Student: The target is a bacterial ferredoxin: MANAEVMRGDDAIRECIDHCMACHRVCLETLADCLEWGGRPAEPGHLRLLMDCADICDTSARFMLRGSDLHSRTCFACAEVCAACATACEETGGEGPMKACADACRRCEESCRGMSGGVMPQPLNPEAAQRFADLPA
The starting design is a 70-residue minibinder: SEEEEKKEIEEILKEIEEKTGDKKFAKLLEKAANKFKDPKIGLKFVKFAKKHGGSKNPALEEIIRLILAM

Backbone model:
């Protein structure tokens, strides 16, 4: 009862990590299925989105696991890529695996938007921005 | 098993090289297949490549380029 009324930030981050890790796995599995099926599912544009989604989900999960100050920025990108991937899976159509991929991407999109604030990330705090300014070109 | 899948990948790549006469293309497919950490996915890729022909298929060439960028 009490746990249902309060969601802590740690729980939200944990849930987002879990969604990203699952989406990473499902995108790679779906890539393999698309290669097996051939045809429209295996068109380069669709495969590109699956690869992009798998990559950004893995990166976002790793940033969150390490407590990176910049994870909100990777989560923003992850949400955008997951949205595009989900749309592509829905438009490619099919049942079972393709729908499962779209659903995993939509769950990950929603979680990542929560971690990113839903729109363009806020400007870096002064300390983080200074660290970027100090990096070599 | 992963060992069996890796062996099957090698066999398919040899078949592709023999059929096309294109050793450079077979090497490119091998590099792409090795980008996948899970050899099950690499195996499905080389089967896809075998089904869709040699180095003159533009869609296959684009897919290879995408995989190599992983």
Where do they meet?

Tutor: At a largely helical patch of the target. Leu28, Leu31, Ala32, Leu35, Pro44, Leu47 and Met51 offer nonpolar surface, Glu36, Arg48 and Asp55 bring charge, and loops add Gly38, Ala42 and Glu43. The binder mainly uses helices 3 and 4. All structures and outcomes here are computed predictions, untested by experiment.

Student: Each trial edits the best design so far, the template. What do Glu62Pro and Leu66Phe do?

Tutor: They are predicted to impair binding severely, leaving no reliable pose. In helix 4, binder Glu62 forms a salt bridge with target Arg48, while Leu66 rests against target Pro44, Arg48 and Met51. Proline removes the charge and may distort the helix, and phenylalanine may crowd its neighbours.

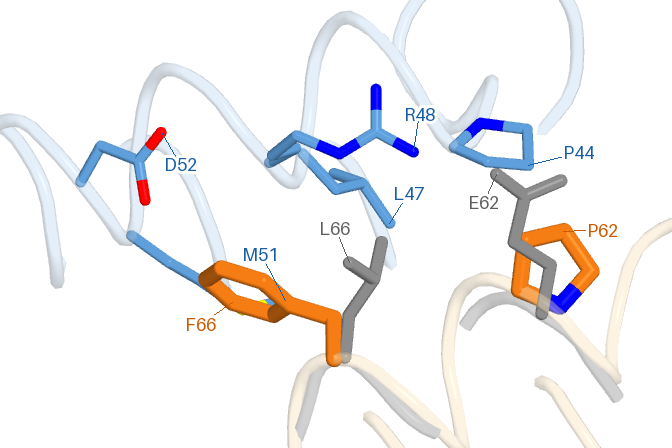
Leu66Phe and Glu62Pro overlaid on the template's pose near target Pro44, Arg48 and Met51, with old side chains gray, new ones orange and target residues blue. These views use one predicted model apiece and draw its polar contacts as dashes; a bond that most other predictions lack is treated as absent in the text.

Student: And Phe45Gly, Lys51Arg and Leu66Glu?

Tutor: These are predicted to impair binding greatly, with no dependable placement. In binder helix 3, Phe45 only grazes target Leu35 and Lys51 has no lasting contact. Glycine may loosen that helix, while glutamate puts charge where leucine covers nonpolar surface.

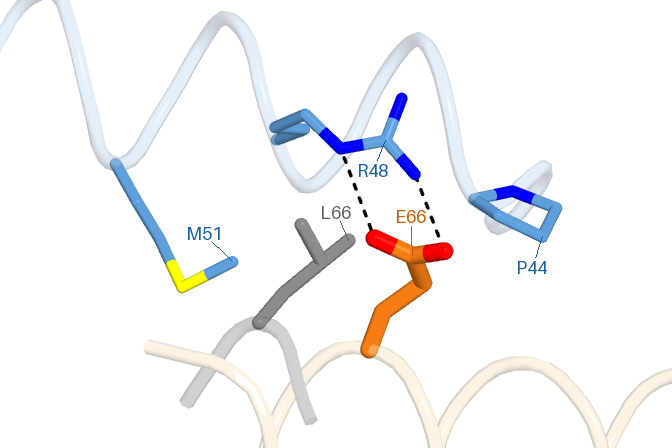
Leu66Glu with target Pro44, Arg48 and Met51.

Student: What about Lys51Gln with Met70Gln?

Tutor: The pair is predicted to impair binding sharply, and the pose becomes uncertain. Only the binder's terminal Met70 has a steady contact to lose, with target Met51, so its polar replacement is the likelier cause.

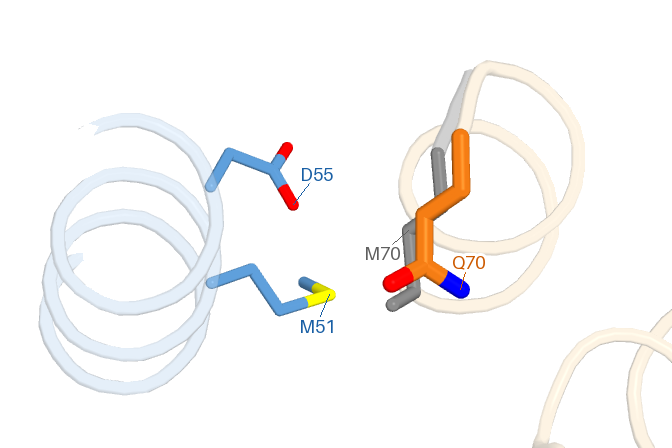
Met70Gln with target Met51 and Asp55.

Student: How do Glu62Ile and Ile63Phe fare?

Tutor: They are predicted to impair binding heavily. No trustworthy pose remains. The salt bridge to target Arg48 cannot form, and a ring may not fit where binder Ile63, in helix 4, meets target Pro44 and Leu47.

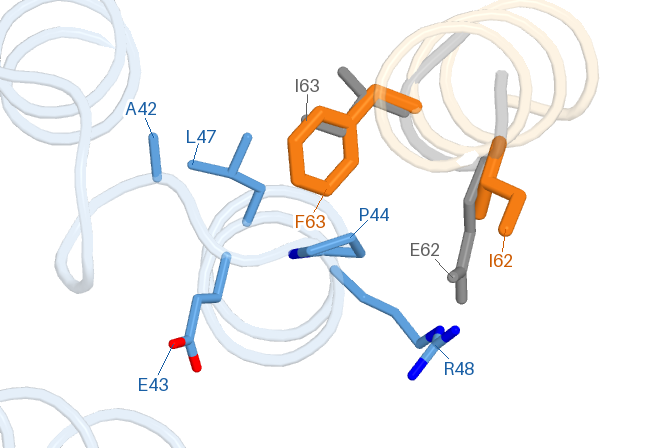
Ile63Phe and Glu62Ile overlaid on the template's pose near target Pro44, Leu47 and Arg48.

Student: Lys44Glu together with Ile63Lys?

Tutor: This is predicted to impair binding greatly, without a credible pose. Binder Lys44, in helix 3, lies against target Ala32 and pairs with Glu36, which glutamate would repel. Lysine at 63 also brings charge to a nonpolar contact.

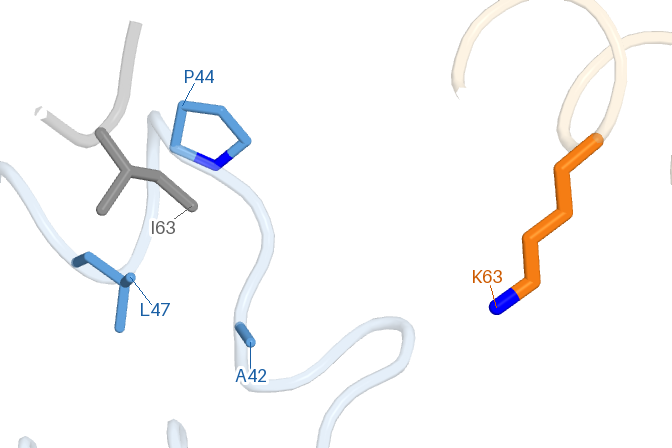
Ile63Lys overlaid on the template's pose near target Ala42, Pro44 and Leu47.

Student: What comes of Ala59Ile and Ile67Tyr?

Tutor: They are predicted to impair binding severely, and the binder has no clear placement. In its helix 4, Ala59 brushes target Pro44 and Ile67 contacts target Met51. Both edits add bulk, so crowding is plausible.

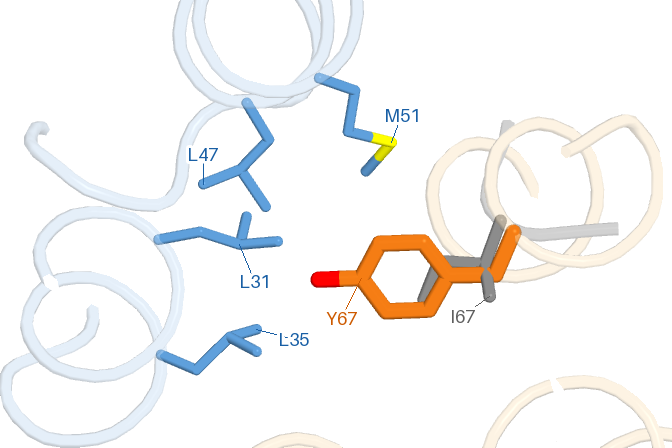
Ile67Tyr overlaid on the template's pose near target Leu31, Leu35, Leu47 and Met51.

Student: And Leu66Tyr with Ile67Asn?

Tutor: These are predicted to impair binding, though less drastically. Binder Tyr66 hydrogen-bonds to target Asp52, Asp55 and the Met51 backbone, but Asn67 hardly reaches Met51. The pose shifts, gaining some contacts while binder Phe48, Ile63 and Met70 lose target Ala42, Pro44 and Met51, respectively. The hydrogen bonds apparently do not repay the lost packing.

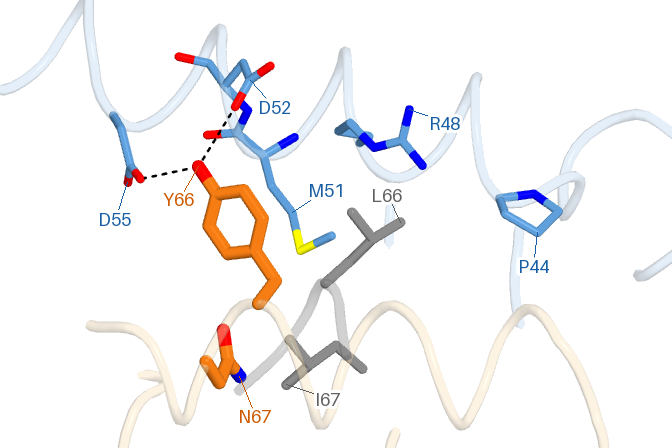
Leu66Tyr and Ile67Asn with target Pro44, Arg48, Met51, Asp52 and Asp55.

Student: What about Phe36Ile and Lys44Arg?

Tutor: Together they are predicted to impair binding greatly, with no reliable pose. Binder Phe36 reaches from a loop to target Leu31, and isoleucine may fall short. Arginine keeps the charge that suits target Glu36 but changes the shape. Either could be responsible.

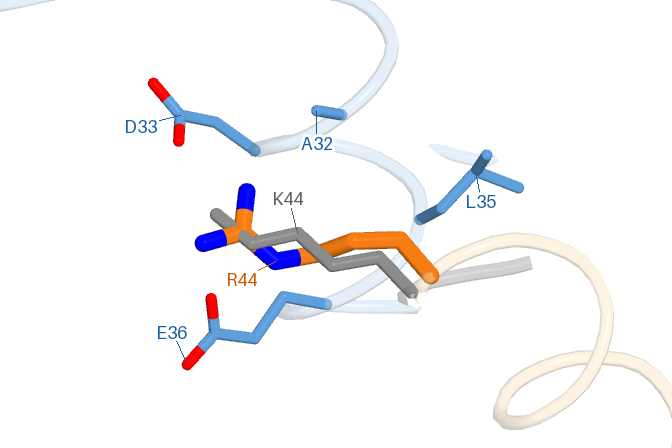
Lys44Arg with target Ala32, Asp33, Leu35 and Glu36.

Student: Phe48Asn plus Leu66Arg?

Tutor: The combination is predicted to impair binding sharply, leaving the pose unresolved. Binder Phe48, in helix 3, covers target Leu35 and Ala42, which small, polar asparagine would probably do poorly. Arginine at 66 could repel target Arg48.

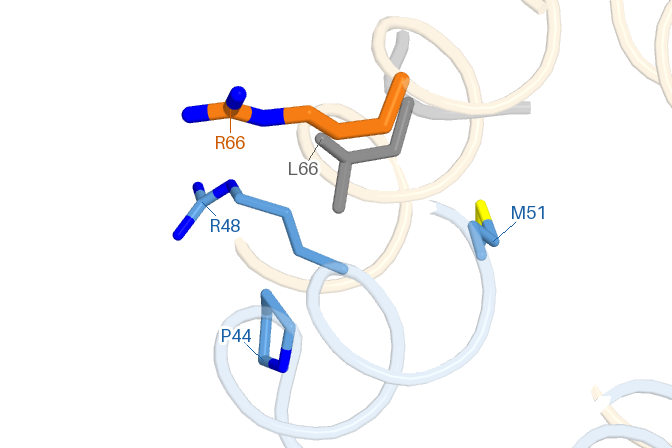
Leu66Arg overlaid on the template's pose near target Pro44, Arg48 and Met51.

Student: How about Phe45Lys and Glu62Asp?

Tutor: They are predicted to impair binding heavily, and no convincing pose emerges. Lysine puts charge near target Leu35, while aspartate, one carbon shorter than glutamate, may struggle to reach target Arg48.

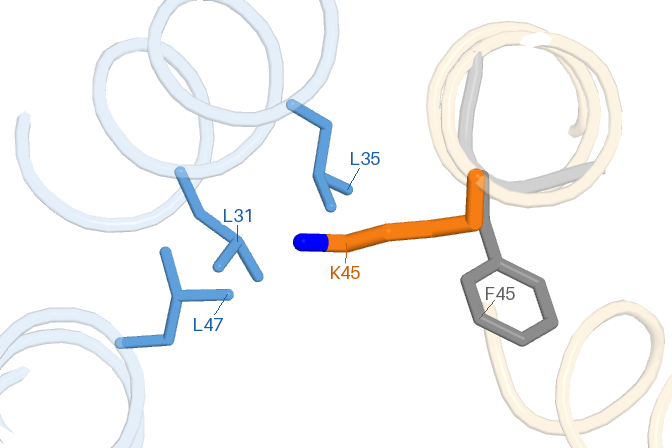
Phe45Lys overlaid on the template's pose near target Leu31, Leu35 and Leu47.

Student: What do Ala59Gln and Leu66Met do?

Tutor: They are predicted to improve binding, and both enter the template. Binder Gln59 settles against target Pro44, which alanine only brushes. Met66 keeps leucine's contacts with target Pro44, Arg48 and Met51, perhaps fitting better because it is unbranched and flexible. The credit cannot be divided.

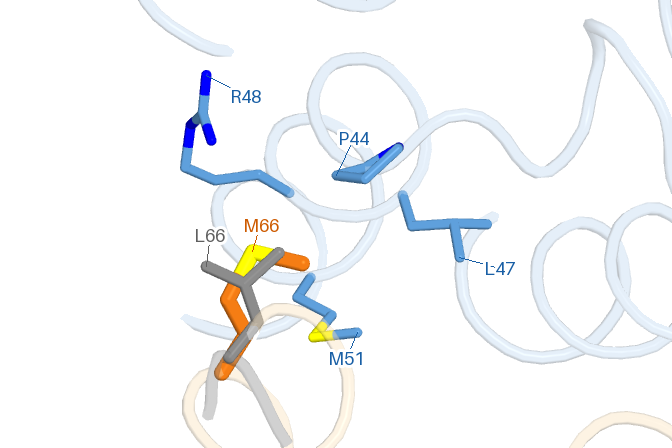
Leu66Met with target Pro44, Leu47, Arg48 and Met51.

Student: And Ile41Phe, Glu62Gln and Ile67Phe?

Tutor: These are predicted to impair binding greatly. In binder helix 3, residue 41 trades target Leu28 for Leu35 while keeping Ala32. Binder Phe67 adds target Leu31 and Leu35, and Phe36 picks up Leu28. But neutral Gln62 touches only target Pro44, and the lost salt bridge may outweigh the extra packing.

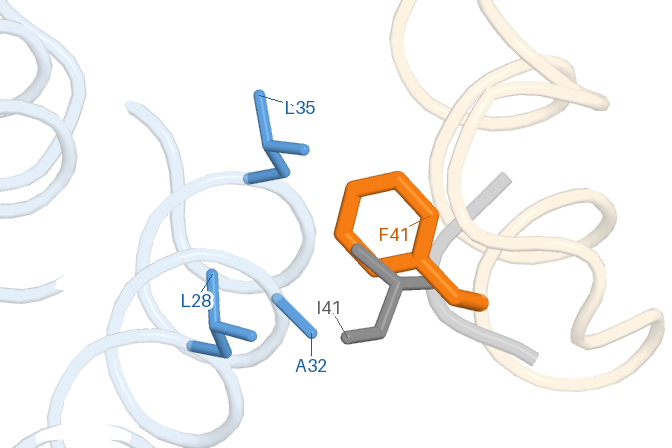
Ile41Phe with target Leu28, Ala32 and Leu35.

Student: What about Phe45Leu with Phe48Tyr?

Tutor: This pair is predicted to improve binding and is carried forward. Binder Leu45 sits against target Leu35, which phenylalanine only grazes, and Tyr48 keeps the ring's contacts with target Leu35 and Ala42. A closer fit around Leu35 may explain it, although binder Ile63 loses target Pro44.

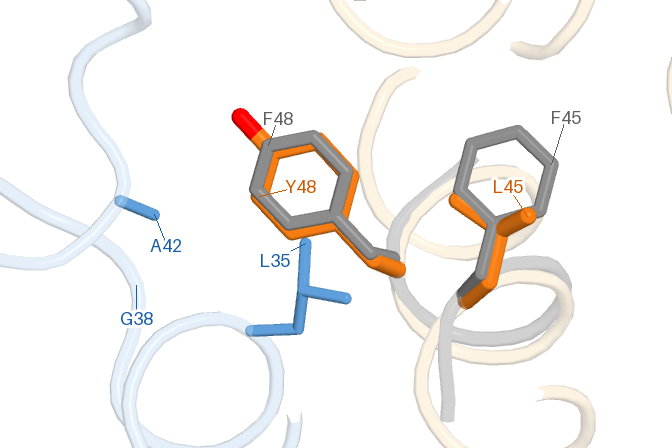
Phe48Tyr and Phe45Leu with target Leu35, Gly38 and Ala42.

Student: How do Phe25Leu, Gly54Lys and Ile67Ala fare?

Tutor: They are predicted to improve binding, so all three join the template. Binder positions 25, in helix 2, and 54, in a loop, have no steady target contact before or after, and Ala67 scarcely meets target Met51. Binder Lys44 gains target Leu35, while Ile41 loses Ala32 and Tyr48 loses Ala42. These contacts do not explain the gain.

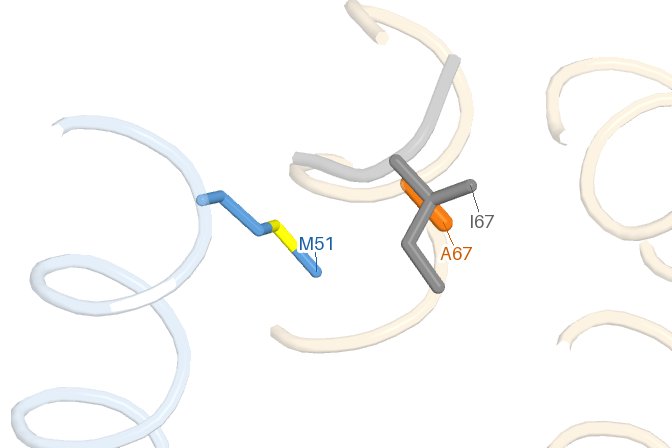
Ile67Ala with target Met51.

Student: Leu45Lys and Gln59Thr?

Tutor: They are predicted to impair binding severely, with no dependable pose. Lysine replaces a nonpolar partner of target Leu35, and short, branched threonine may not lie against target Pro44 as glutamine does.

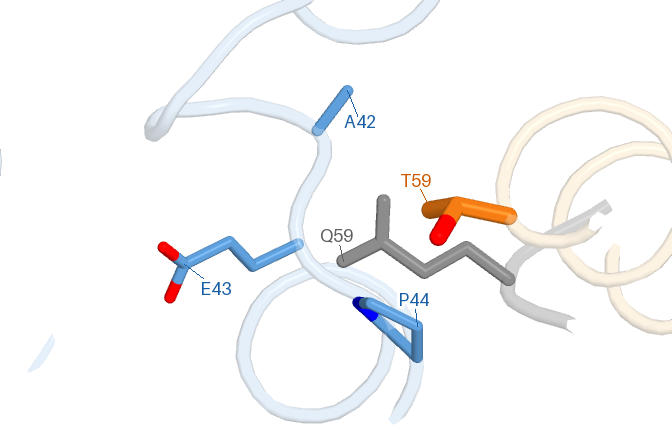
Gln59Thr with target Ala42, Glu43 and Pro44.

Student: What of Lys44Ile, Gln59Met and Met70His?

Tutor: The three are predicted to impair binding greatly, and the placement becomes uncertain. Isoleucine cannot form a salt bridge with target Glu36, and the other edits alter the partners of target Pro44 and Met51. Any could contribute.

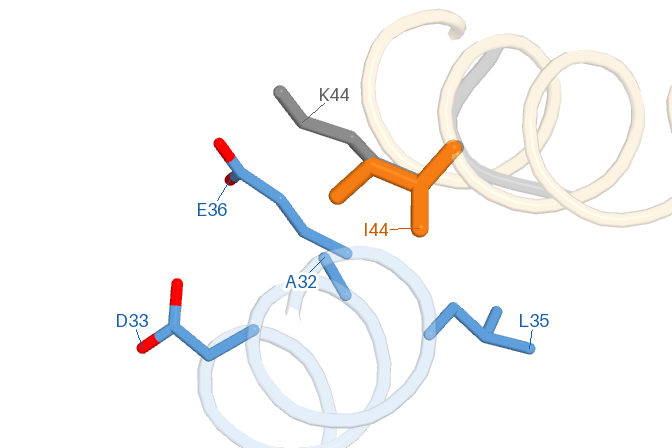
Lys44Ile overlaid on the template's pose near target Ala32, Leu35 and Glu36.

Student: And Phe36Tyr, Ile41Val and Ile63Thr?

Tutor: These are predicted to impair binding sharply, without a trustworthy pose. The original side chains meet target Leu31, Leu28 and Leu47, respectively. Adding hydroxyls and shortening side chains probably suits those leucines poorly.

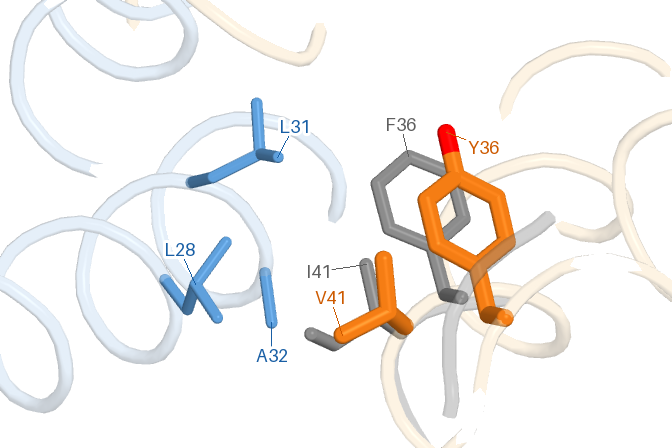
Ile41Val and Phe36Tyr overlaid on the template's pose near target Leu28, Leu31 and Ala32.

Student: What do Ile41Leu, Met66Gln and Met70Gln do?

Tutor: They are predicted to impair binding heavily, leaving no clear pose. Leucine reshapes the contact with target Leu28, and both methionines touching target Met51 become polar amides, which plausibly weakens the packing there.

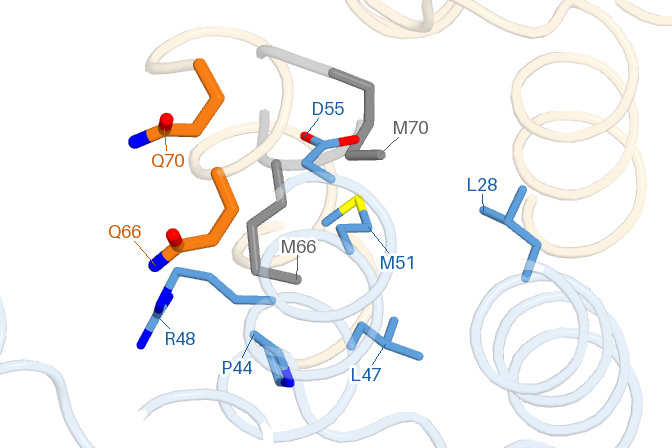
Met66Gln and Met70Gln with target Pro44, Arg48, Met51 and Asp55.

Student: Which design is best overall?

Tutor: The one carrying Phe25Leu, Phe45Leu, Phe48Tyr, Gly54Lys, Ala59Gln, Leu66Met and Ile67Ala. It is predicted to improve binding greatly over the start, with a confidently modelled interface.
Its sequence is: SEEEEKKEIEEILKEIEEKTGDKKLAKLLEKAANKFKDPKIGLKLVKYAKKHGKSKNPQLEEIIRMALAM

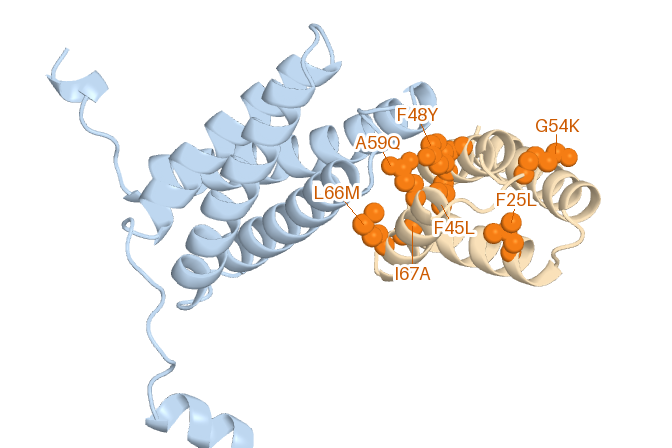
The final complex, with the target pale blue, the binder pale orange and side chains that differ from the start as orange spheres.

Student: So what does this target want from a binder?

Tutor: The predictions favor fitted nonpolar packing supported by two salt bridges. Binder Phe36 and Ile41 meet target Leu31 and Leu28, binder Leu45 and Tyr48 cover target Leu35, and binder Ile63 meets target Leu47. Flexible methionines at binder 66 and 70 suit target Met51, Gln59 suits target Pro44, and position 67 can be small. Binder Lys44 pairs with target Glu36, and binder Glu62 with target Arg48.

They disfavor disturbing either charge pair, putting charged or small polar residues at binder 45, 48, 63, 66 or 70, and placing aromatic rings at 63, 66 or 67. Because every trial combines edits, these preferences are inferences, with no single side chain tested alone.